Antibody substitutions against H-NS/StpA-binding protein 2

The target, H-NS/StpA-binding protein 2 from Edwardsiella: MSTIEFLHKFRKVNNSESLEKLFDHLNYSLHDEKEIINMYRAADHRRAELVSGGQLFDLGCVPKEIWHYVV

The starting antibody Fv, heavy-chain and light-chain variable domains: VH: DVKLQESGGGLVQPGGSLKLSCAASGFTFSSYWMSWVRQTPEKRLEWVAYIRSGTNSAYYPDTVKGRFTISRDNAKNTLYLQMNSLKEDTAMYYCARNGEPFLAKFTLDVWGAGTTVTVSS VL: DIQMTQSPSSLSASLGGKVTITCKASQDIEKLLAWYQHKPGKGPRLLIHYADFLQPGIPSRFSGSGSGRDYSFSISNLEPEDIATYYCLQLNSGRTFGGGTKLEIK

Structure prediction before any mutation:
């Protein structure tokens, strides 16, 4: 499963509590390293969107100042 | 004071085995992913293995898969590397803690000073 | 496998000067790149992750930049403690270190 496919899954939830529950489930169920990296990348992207009041960003387009709230 | 200390290195013949240990202190060991990385005599750094927290899933490159086993004992705050069928494996072996949070878990934020493994006839 | 080409392999610079080291990936690594400092007798030290995020406690004279396949690392106001070998690490598909850059200060 690709990063964009995981991001679409994460965009079905709209708050941090629901996001982290879905993340924890995927974190325990995934075993393939590339899928884990893709999932983590999508989760950080969605965290940045939620911190920005739900504003959607294309992959690779999250502003650096927003990343300071995630990382 | 986060600290990692490797031990168990030495001289071994081709086809032989060694088990490396890494003693950890100053952090909640069980919560962190942990890694082994080696530096070859040519000064190249090569990832050798990592083990996740929680699931304890282990990951290896093809060069060591099936010969090396990473494991952890959370009660003893100790990381291990079992190395079997040794061949072109001469290197300085570093224990490393993976970072936090999230994507930083794929980085290595604290390293030990290393232990030397020499494979020679 | 992703190949990482790090340049230069060695470099010499004056105290107070600025140096730049580059890493080029064989394919897009989407900023999943870290920079390490390695001194003899010690383990490597993480300086920068995600191409340009400085680790806590690392001086601001260290910086990183880049995207896609092309990444740069710079040290300004060089100090004697900066004598080391520097490595990049890509994290996007497996893990590949660059070949290293040995920095000397004259």
């Amino acid at each position: 499963m690709s990063t964009i496919e995981f991001l679409h899954k994460f965009r079905k939830v709209n708050n941090s509590e629901s996001l982290e529950k879905l993340f924890d489930h995927l974190n325990y169920s995934l075993h393939d390293e590339k899928e884990i990296i893709n999932m983590y990348r999508a989760a950080d992207h969605r965290r940045a969107e939620l911190v920005s009041g739900g504003q959607l960003f294309d992959l690779g387009c999250v502003p650096k100042e927003i990343w300071h709230y995630v990382v | 004071d986060v600290k990692l200390q490797e031990s168990g290195g030495g001289l071994v013949q081709p086809g032989g085995s060694l088990k490396l240990s890494c003693a950890a202190s100053g952090f909640t060991f069980s919560s962190y992913w942990m890694s082994w990385v080696r530096q070859t005599p040519e000064k190249r750094l090569e990832w050798v293995a990592y083990i996740r927290s929680g699931t304890n899933s282990a990951y290896y490159p093809d060069t060591v898969k099936g010969r090396f086993t990473i494991s952890r004992d959370n009660a003893k705050n100790t990381l291990y590397l079992q190395m079997n069928s040794l061949k072109e494996d001469t290197a300085m072996y570093y224990c490393a803690r993976n970072g936090e949070p999230f994507l930083a878990k794929f980085t290595l934020d604290v390293w030990g000073a290393g232990t030397t493994v020499t494979v020679s006839s | 496998d992703i190949q990482m080409t790090q340049s230069p392999s060695s470099l010499s610079a004056s105290l107070g000067g600025k140096v730049t080291i580059t890493c080029k990936a064989s394919q897009d690594i989407e900023k999943l790149l870290a920079w390490y400092q390695h001194k003899p007798g010690k383990g490597p030290r993480l300086l920068i992750h995600y191409a340009d995020f400085l680790q806590p406690g690392i001086p601001s004279r260290f910086s990183g930049s880049g995207s896609g396949r092309d990444y740069s690392f710079s040290i300004s106001n060089l100090e004697p403690e900066d004598i080391a070998t520097y490595y990049c690490l890509q994290l996007n598909s497996g893990r590949t270190f660059g070949g290293g850059t040995k920095l000397e200060i004259k």

The site was mostly helical. Heavy-chain CDR-H2 met target N27, Y28, L30, H31 and E33, while CDR-H3 lay against target I36, I37, Y40, R41, D44 and R47. The light chain faced target E33 and R41 and a patch formed by K64, W67, H68 and V71. Residues are numbered sequentially along each chain, without an antibody numbering scheme.

All structures and binding effects here were computed, and none was measured. Each trial altered the best design so far, called the incumbent, and was compared with it.

1. Light-chain H49N/F53E left predicted affinity about the same, and the incumbent stayed. Framework H49 had only grazed target V71, but F53 in CDR-L2 had rested against target K64, W67, H68 and V71. Neither replacement held a contact, and light-chain Y50 lost target W67. A new hydrogen bond from light-chain N92 to target K34 may have compensated, or the aromatic patch may have contributed little.

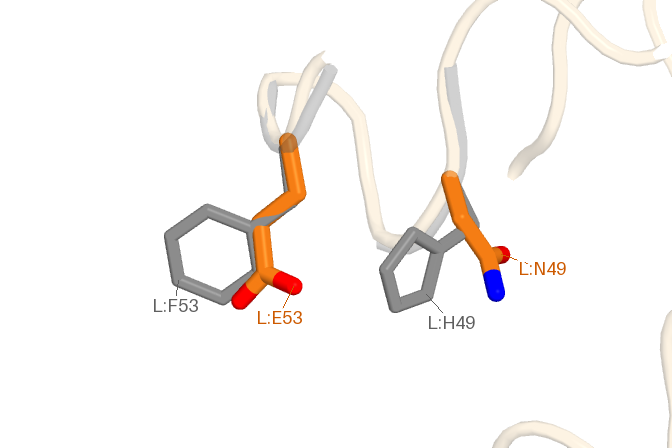
Light-chain H49N/F53E, with no target residue near enough to draw; in the close-ups, old side chains are gray, new ones orange and target residues blue. Dashes in these pictures mark polar contacts in a single prediction; the discussion ignores those that don't recur across predictions.

2. With heavy-chain F106Y and light-chain F53V, predicted affinity was lower. F106 in CDR-H3 had packed against target I36, I37 and Y40, and F53 against the patch around target W67. The variant could not be placed reliably. A hydroxyl may suit the isoleucine surface poorly, and valine offers less area than phenylalanine, but their effects could not be separated.

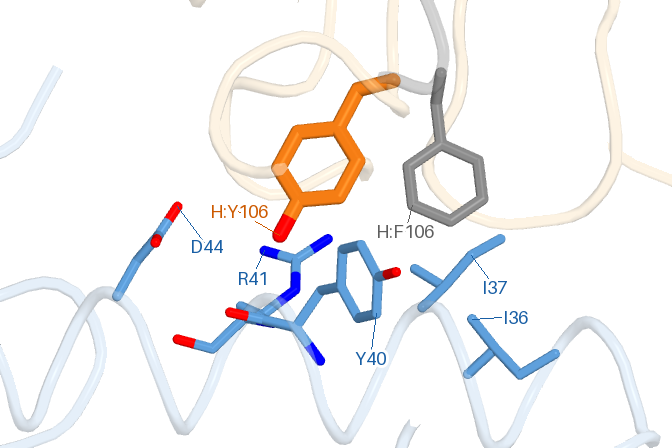
Heavy-chain F106Y, superposed on the incumbent's pose, with target I36, I37 and Y40.

3. Heavy-chain Y59R with light-chain N92W also lowered predicted affinity. Y59 in CDR-H2 had lain against target H31 and E33 and hydrogen-bonded to the H31 backbone, while N92 in CDR-L3 had hydrogen-bonded to target R41. No dependable pose emerged. Tryptophan lacks the oxygen with which asparagine accepts a bond from arginine, which offered one possible explanation.

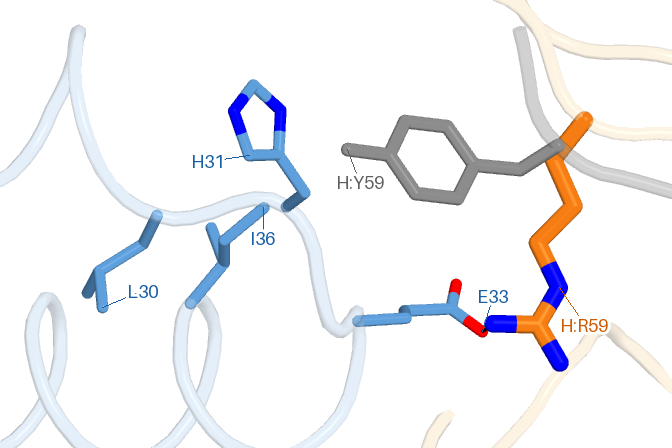
Heavy-chain Y59R beside target L30, H31, E33 and I36.

4. Light-chain N92D/S93Y gave higher predicted affinity and became the incumbent. At position 92, the hydrogen bond to target R41 became a salt bridge, as aspartate added a negative charge with little change in shape. S93 had hardly reached target K34, whereas the tyrosine packed against it, as a ring can along a lysine's hydrocarbon chain. Either change could have helped, and the gain came despite heavy-chain F106 losing target I36.

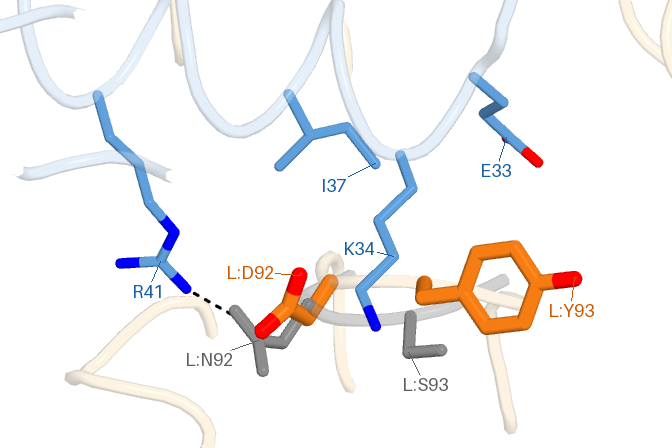
Light-chain N92D/S93Y with target E33, K34, I37 and R41.

5. Predicted affinity was far lower for heavy-chain Y50Q/L103E with light-chain D52N. Y50 in CDR-H2 had hydrogen-bonded to target E33, L103 in CDR-H3 had packed against target Y40, R41 and D44, and D52 in CDR-L2 had formed a salt bridge with target K64. The variant had no trustworthy pose. Placing a carboxylate near target D44 and removing the charge opposite K64 were both plausible costs.

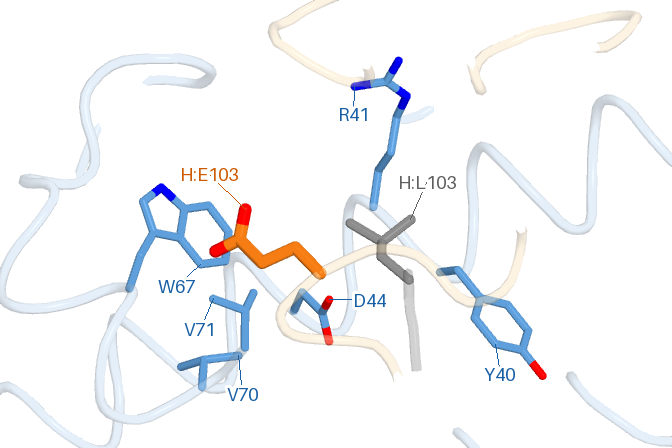
Heavy-chain L103E, superposed on the incumbent's pose, with target Y40, R41 and D44.

6. Light-chain I29S/D52M/D92R had lower predicted affinity. Position 29 in CDR-L1 lost its backbone hydrogen bond to target R41, and M52 touched target K64 without the former salt bridge. R92 found a hydrogen bond to target N38 but put a positive charge beside R41, while light-chain Y93 lost target K34. Heavy-chain F102 gained target F23, yet poorer charge pairing probably outweighed this.

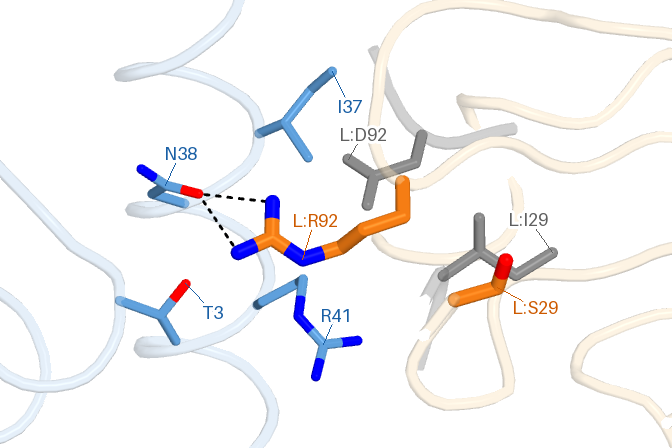
Light-chain I29S/D92R near target I37, N38 and R41.

7. Light-chain D92E/Y93T brought predicted affinity down. The longer glutamate formed salt bridges with both target K34 and R41, where aspartate had reached only R41. Threonine, however, scarcely met K34, and light-chain D52 lost its packing on target K64. An extra salt bridge was therefore no guarantee of improvement. The tyrosine's packing may have mattered here, or glutamate's flexibility may have carried a cost.

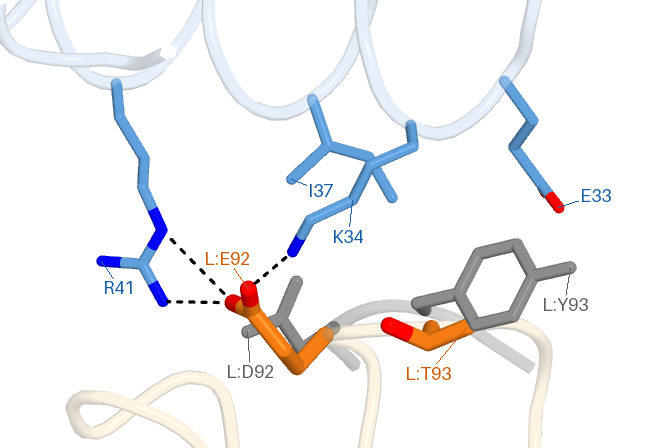
Light-chain D92E/Y93T with target K34, I37 and R41.

8. Heavy-chain L103F with light-chain R95A produced far lower predicted affinity. L103 had sat against target Y40, R41 and D44, and R95 in CDR-L3 had formed a salt bridge with target E33. The variant's placement was too uncertain to show new contacts. Alanine removed a positive charge facing an acid and phenylalanine added bulk, but neither could be blamed alone.

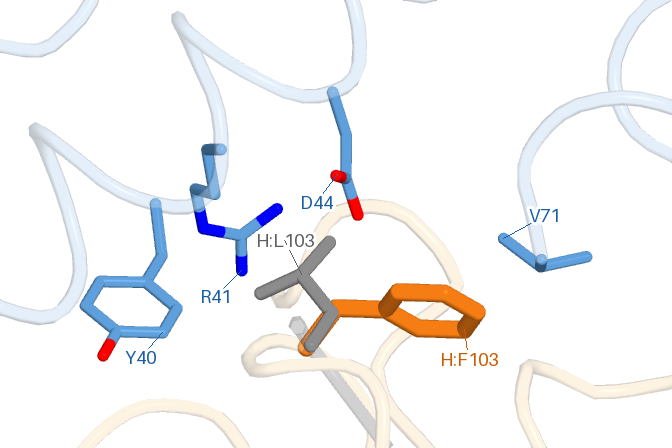
Heavy-chain L103F, superposed on the incumbent's pose, with target Y40, R41, D44 and V71.

9. Predicted affinity was higher with heavy-chain S57D/P101G, and both substitutions were carried forward. S57 in CDR-H2 had only brushed target H31, whereas aspartate packed against it and formed a hydrogen bond, a natural pairing of carboxylate and imidazole. G101 gave up proline's faint contact with target V70, and neighboring heavy-chain F102 gained target D44. Glycine may have let CDR-H3 settle differently, although its share of the gain was unknown.

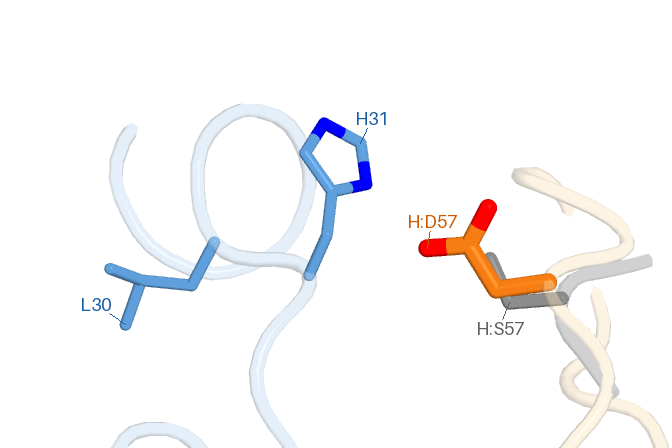
Heavy-chain S57D beside target L30 and H31.

10. Heavy-chain Y50S/R52V/F106Y left predicted affinity far lower. Serine lost the tyrosine's hold on target E33. R52 in CDR-H2 had hydrogen-bonded to target N27 and the backbones of N27 and L30, and had packed on I36; short, nonpolar valine did none of this. Y106 kept target I37 but lost Y40, and heavy-chain F102 lost target D44. Dismantling the CDR-H2 hydrogen bonds was a likely contributor.

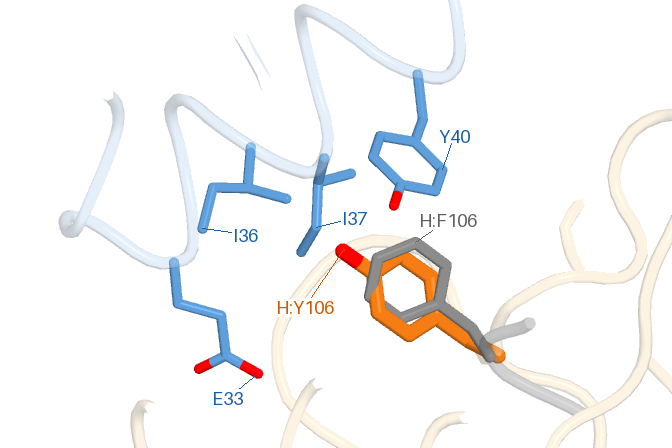
Heavy-chain F106Y with target E33, I36, I37 and Y40.

11. Heavy-chain Y50N/F102L made little difference to predicted affinity and was not kept. Asparagine preserved the hydrogen bond to target E33 without the ring's packing. F102 had touched target F23, Y40, A43, D44 and R47, while leucine touched D44, W67 and V70. This suggested that the bond mattered more than the ring at position 50, and that position 102 could use more than one surface.

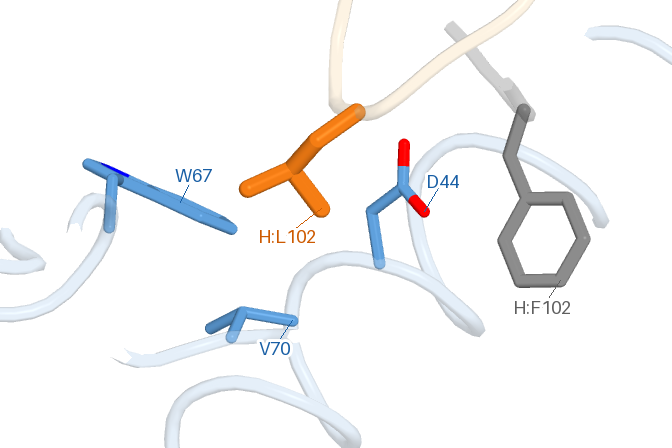
Heavy-chain F102L, with the incumbent superposed on the new pose, near target D44, W67 and V70.

12. For heavy-chain Y50V/D57P, predicted affinity was lower. Neither new side chain can form a hydrogen bond, and the bonds to target E33 and H31 dwindled to glancing contacts. Heavy-chain T55, F102 and L103 also lost target Y28, D44 and R41, respectively, although L103 gained W67. The result was consistent with a preference for polar partners along this edge of the site.

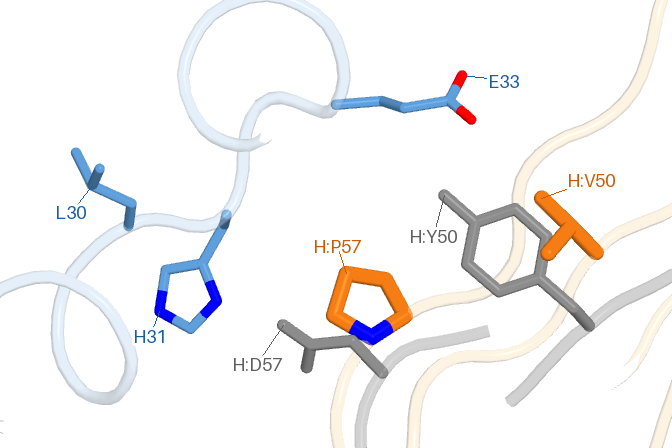
Heavy-chain Y50V/D57P with target L30, H31 and E33.

13. Heavy-chain Y59F/F106P with light-chain R95K kept predicted affinity roughly level, so the incumbent remained. F59 still packed on target E33 but, lacking the hydroxyl, lost target H31. Proline gave up target I37 and Y40, and K95 dropped what had become a marginal contact with E33. Heavy-chain L103 gained target W67. The contacts did not readily explain why these losses cost so little.

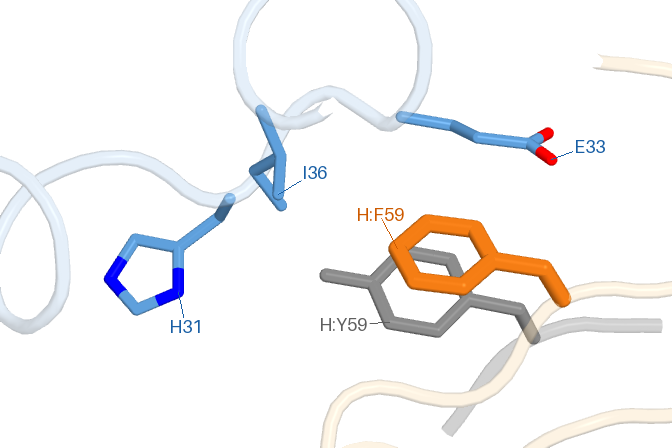
Heavy-chain Y59F near target H31, E33 and I36.

14. Heavy-chain R52Y/Y59K with light-chain I29W resulted in far lower predicted affinity. The original residues had supplied hydrogen bonds to target N27 and L30, to H31, and to R41, respectively. No reliable pose was obtained. Tyrosine cannot reproduce arginine's spread of hydrogen-bond donors, and tryptophan may have distorted CDR-L1. As in trial 10, replacing R52 accompanied a large drop, but other substitutions came with it.

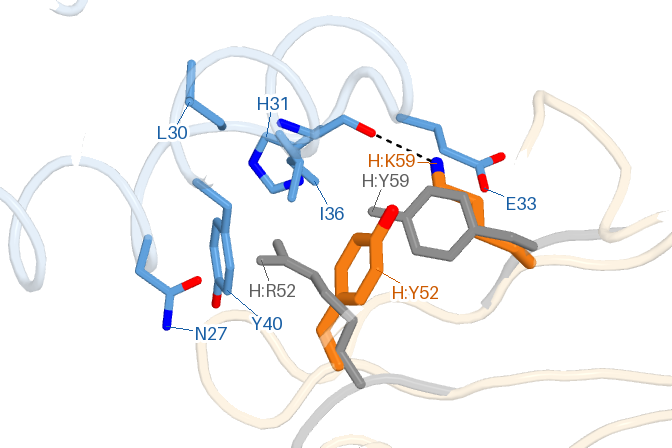
Heavy-chain R52Y/Y59K with target N27, L30, H31 and E33.

15. Predicted affinity was essentially unchanged by heavy-chain L103F with light-chain Y93K, and neither was adopted. Phenylalanine traded target Y40, R41 and D44 for W67 and V71, while the backbone hydrogen bond to D44 passed from heavy-chain L103 to F102. K93 lost target K34, and light-chain L32 lost target R41. Phenylalanine could thus be accommodated, which cast suspicion on R95A in trial 8, although the backgrounds differed.

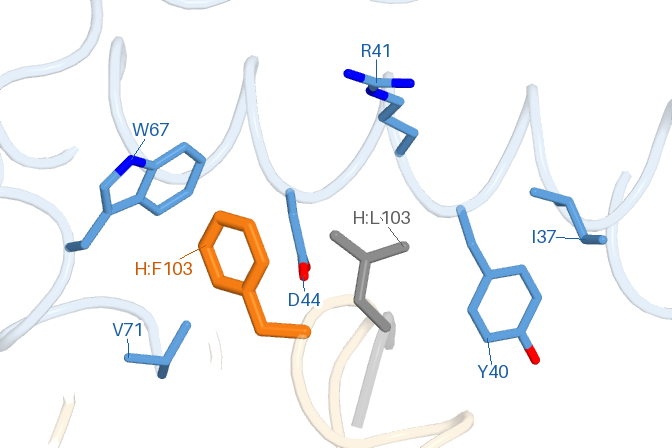
Heavy-chain L103F among target Y40, R41, D44, W67 and V71.

16. Heavy-chain N56G/L108M with light-chain R95K raised predicted affinity, making a new incumbent. Neither position 56 in CDR-H2 nor position 108 in CDR-H3 held a steady target contact before or after, and K95 lost arginine's slight contact with target E33. The contacts did not account for the gain. An effect on loop shape or internal packing was possible.

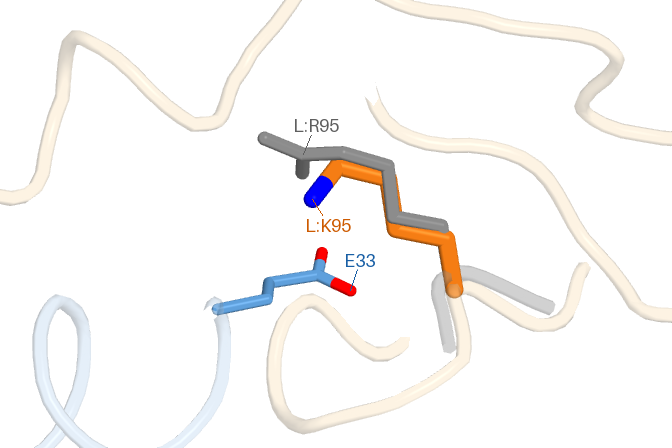
Light-chain R95K and target E33.

17. Heavy-chain F106I with light-chain I29E/H49I had lower predicted affinity. I106 lost target I37 and Y40, and I49 lost a faint contact with target V71. E29 kept the backbone hydrogen bond to target R41 but added no salt bridge. Heavy-chain Y59 also stopped packing on target H31, and light-chain Y50 on target W67. Since trial 13 had tolerated losing the F106 contacts, the cost may have been spread over several changes.

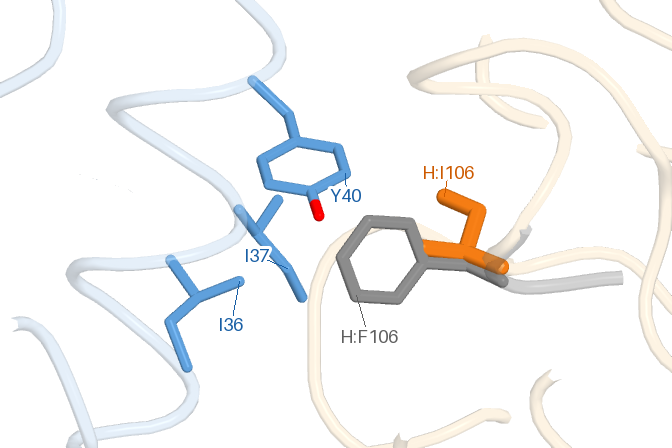
Heavy-chain F106I with target I36, I37 and Y40.

The best design overall came from trial 16 and carried heavy-chain N56G/S57D/P101G/L108M and light-chain N92D/S93Y/R95K. Its predicted affinity was far higher than that of the start, and its interface was modelled with moderate confidence.

Its sequence: VH: DVKLQESGGGLVQPGGSLKLSCAASGFTFSSYWMSWVRQTPEKRLEWVAYIRSGTGDAYYPDTVKGRFTISRDNAKNTLYLQMNSLKEDTAMYYCARNGEGFLAKFTMDVWGAGTTVTVSS VL: DIQMTQSPSSLSASLGGKVTITCKASQDIEKLLAWYQHKPGKGPRLLIHYADFLQPGIPSRFSGSGSGRDYSFSISNLEPEDIATYYCLQLDYGKTFGGGTKLEIK

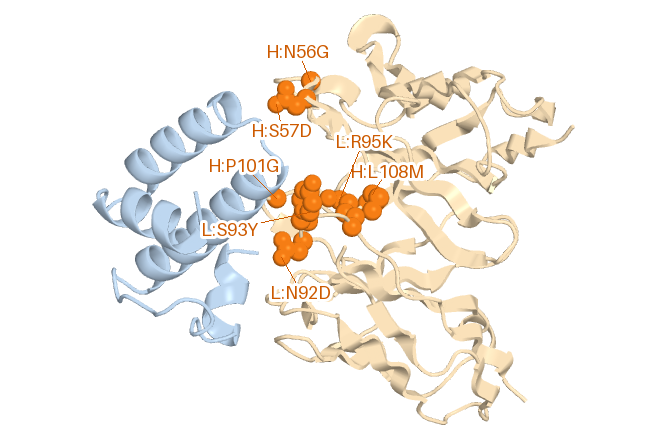
The final complex, with the target pale blue, the binder pale orange and side chains that differ from the start as orange spheres.

No substitution was tested alone, so what this target wants from a binder has to be inferred from combinations. Along target N27 to E33, the predictions favored hydrogen-bonding side chains in heavy-chain CDR-H2: arginine at 52, aspartate at 57, and a donor able to reach E33 at 50, where tyrosine or asparagine served. Aromatic residues were tolerated at heavy-chain 59, whereas both variants with a positive charge there fared worse.

Opposite target K34, R41 and K64, the predictions favored acidic side chains. Light-chain E30, D52 and D92 made the final salt bridges, with Y93 packing beside them. Heavy-chain W33, F102, L103 and F106 covered the central surface around target Y40, and light-chain F53 covered the W67 patch. Nonpolar side chains suited these places, with some latitude at heavy-chain 102, 103 and 106 and light-chain 53.

The predictions argued against stripping hydrogen bonds from CDR-H2, putting arginine at light-chain 92 beside target R41, or removing the acid facing target K64. They also cautioned against an acid at heavy-chain 103 near target D44 and alanine at light-chain 95, although neither variant gave a pose reliable enough to show why.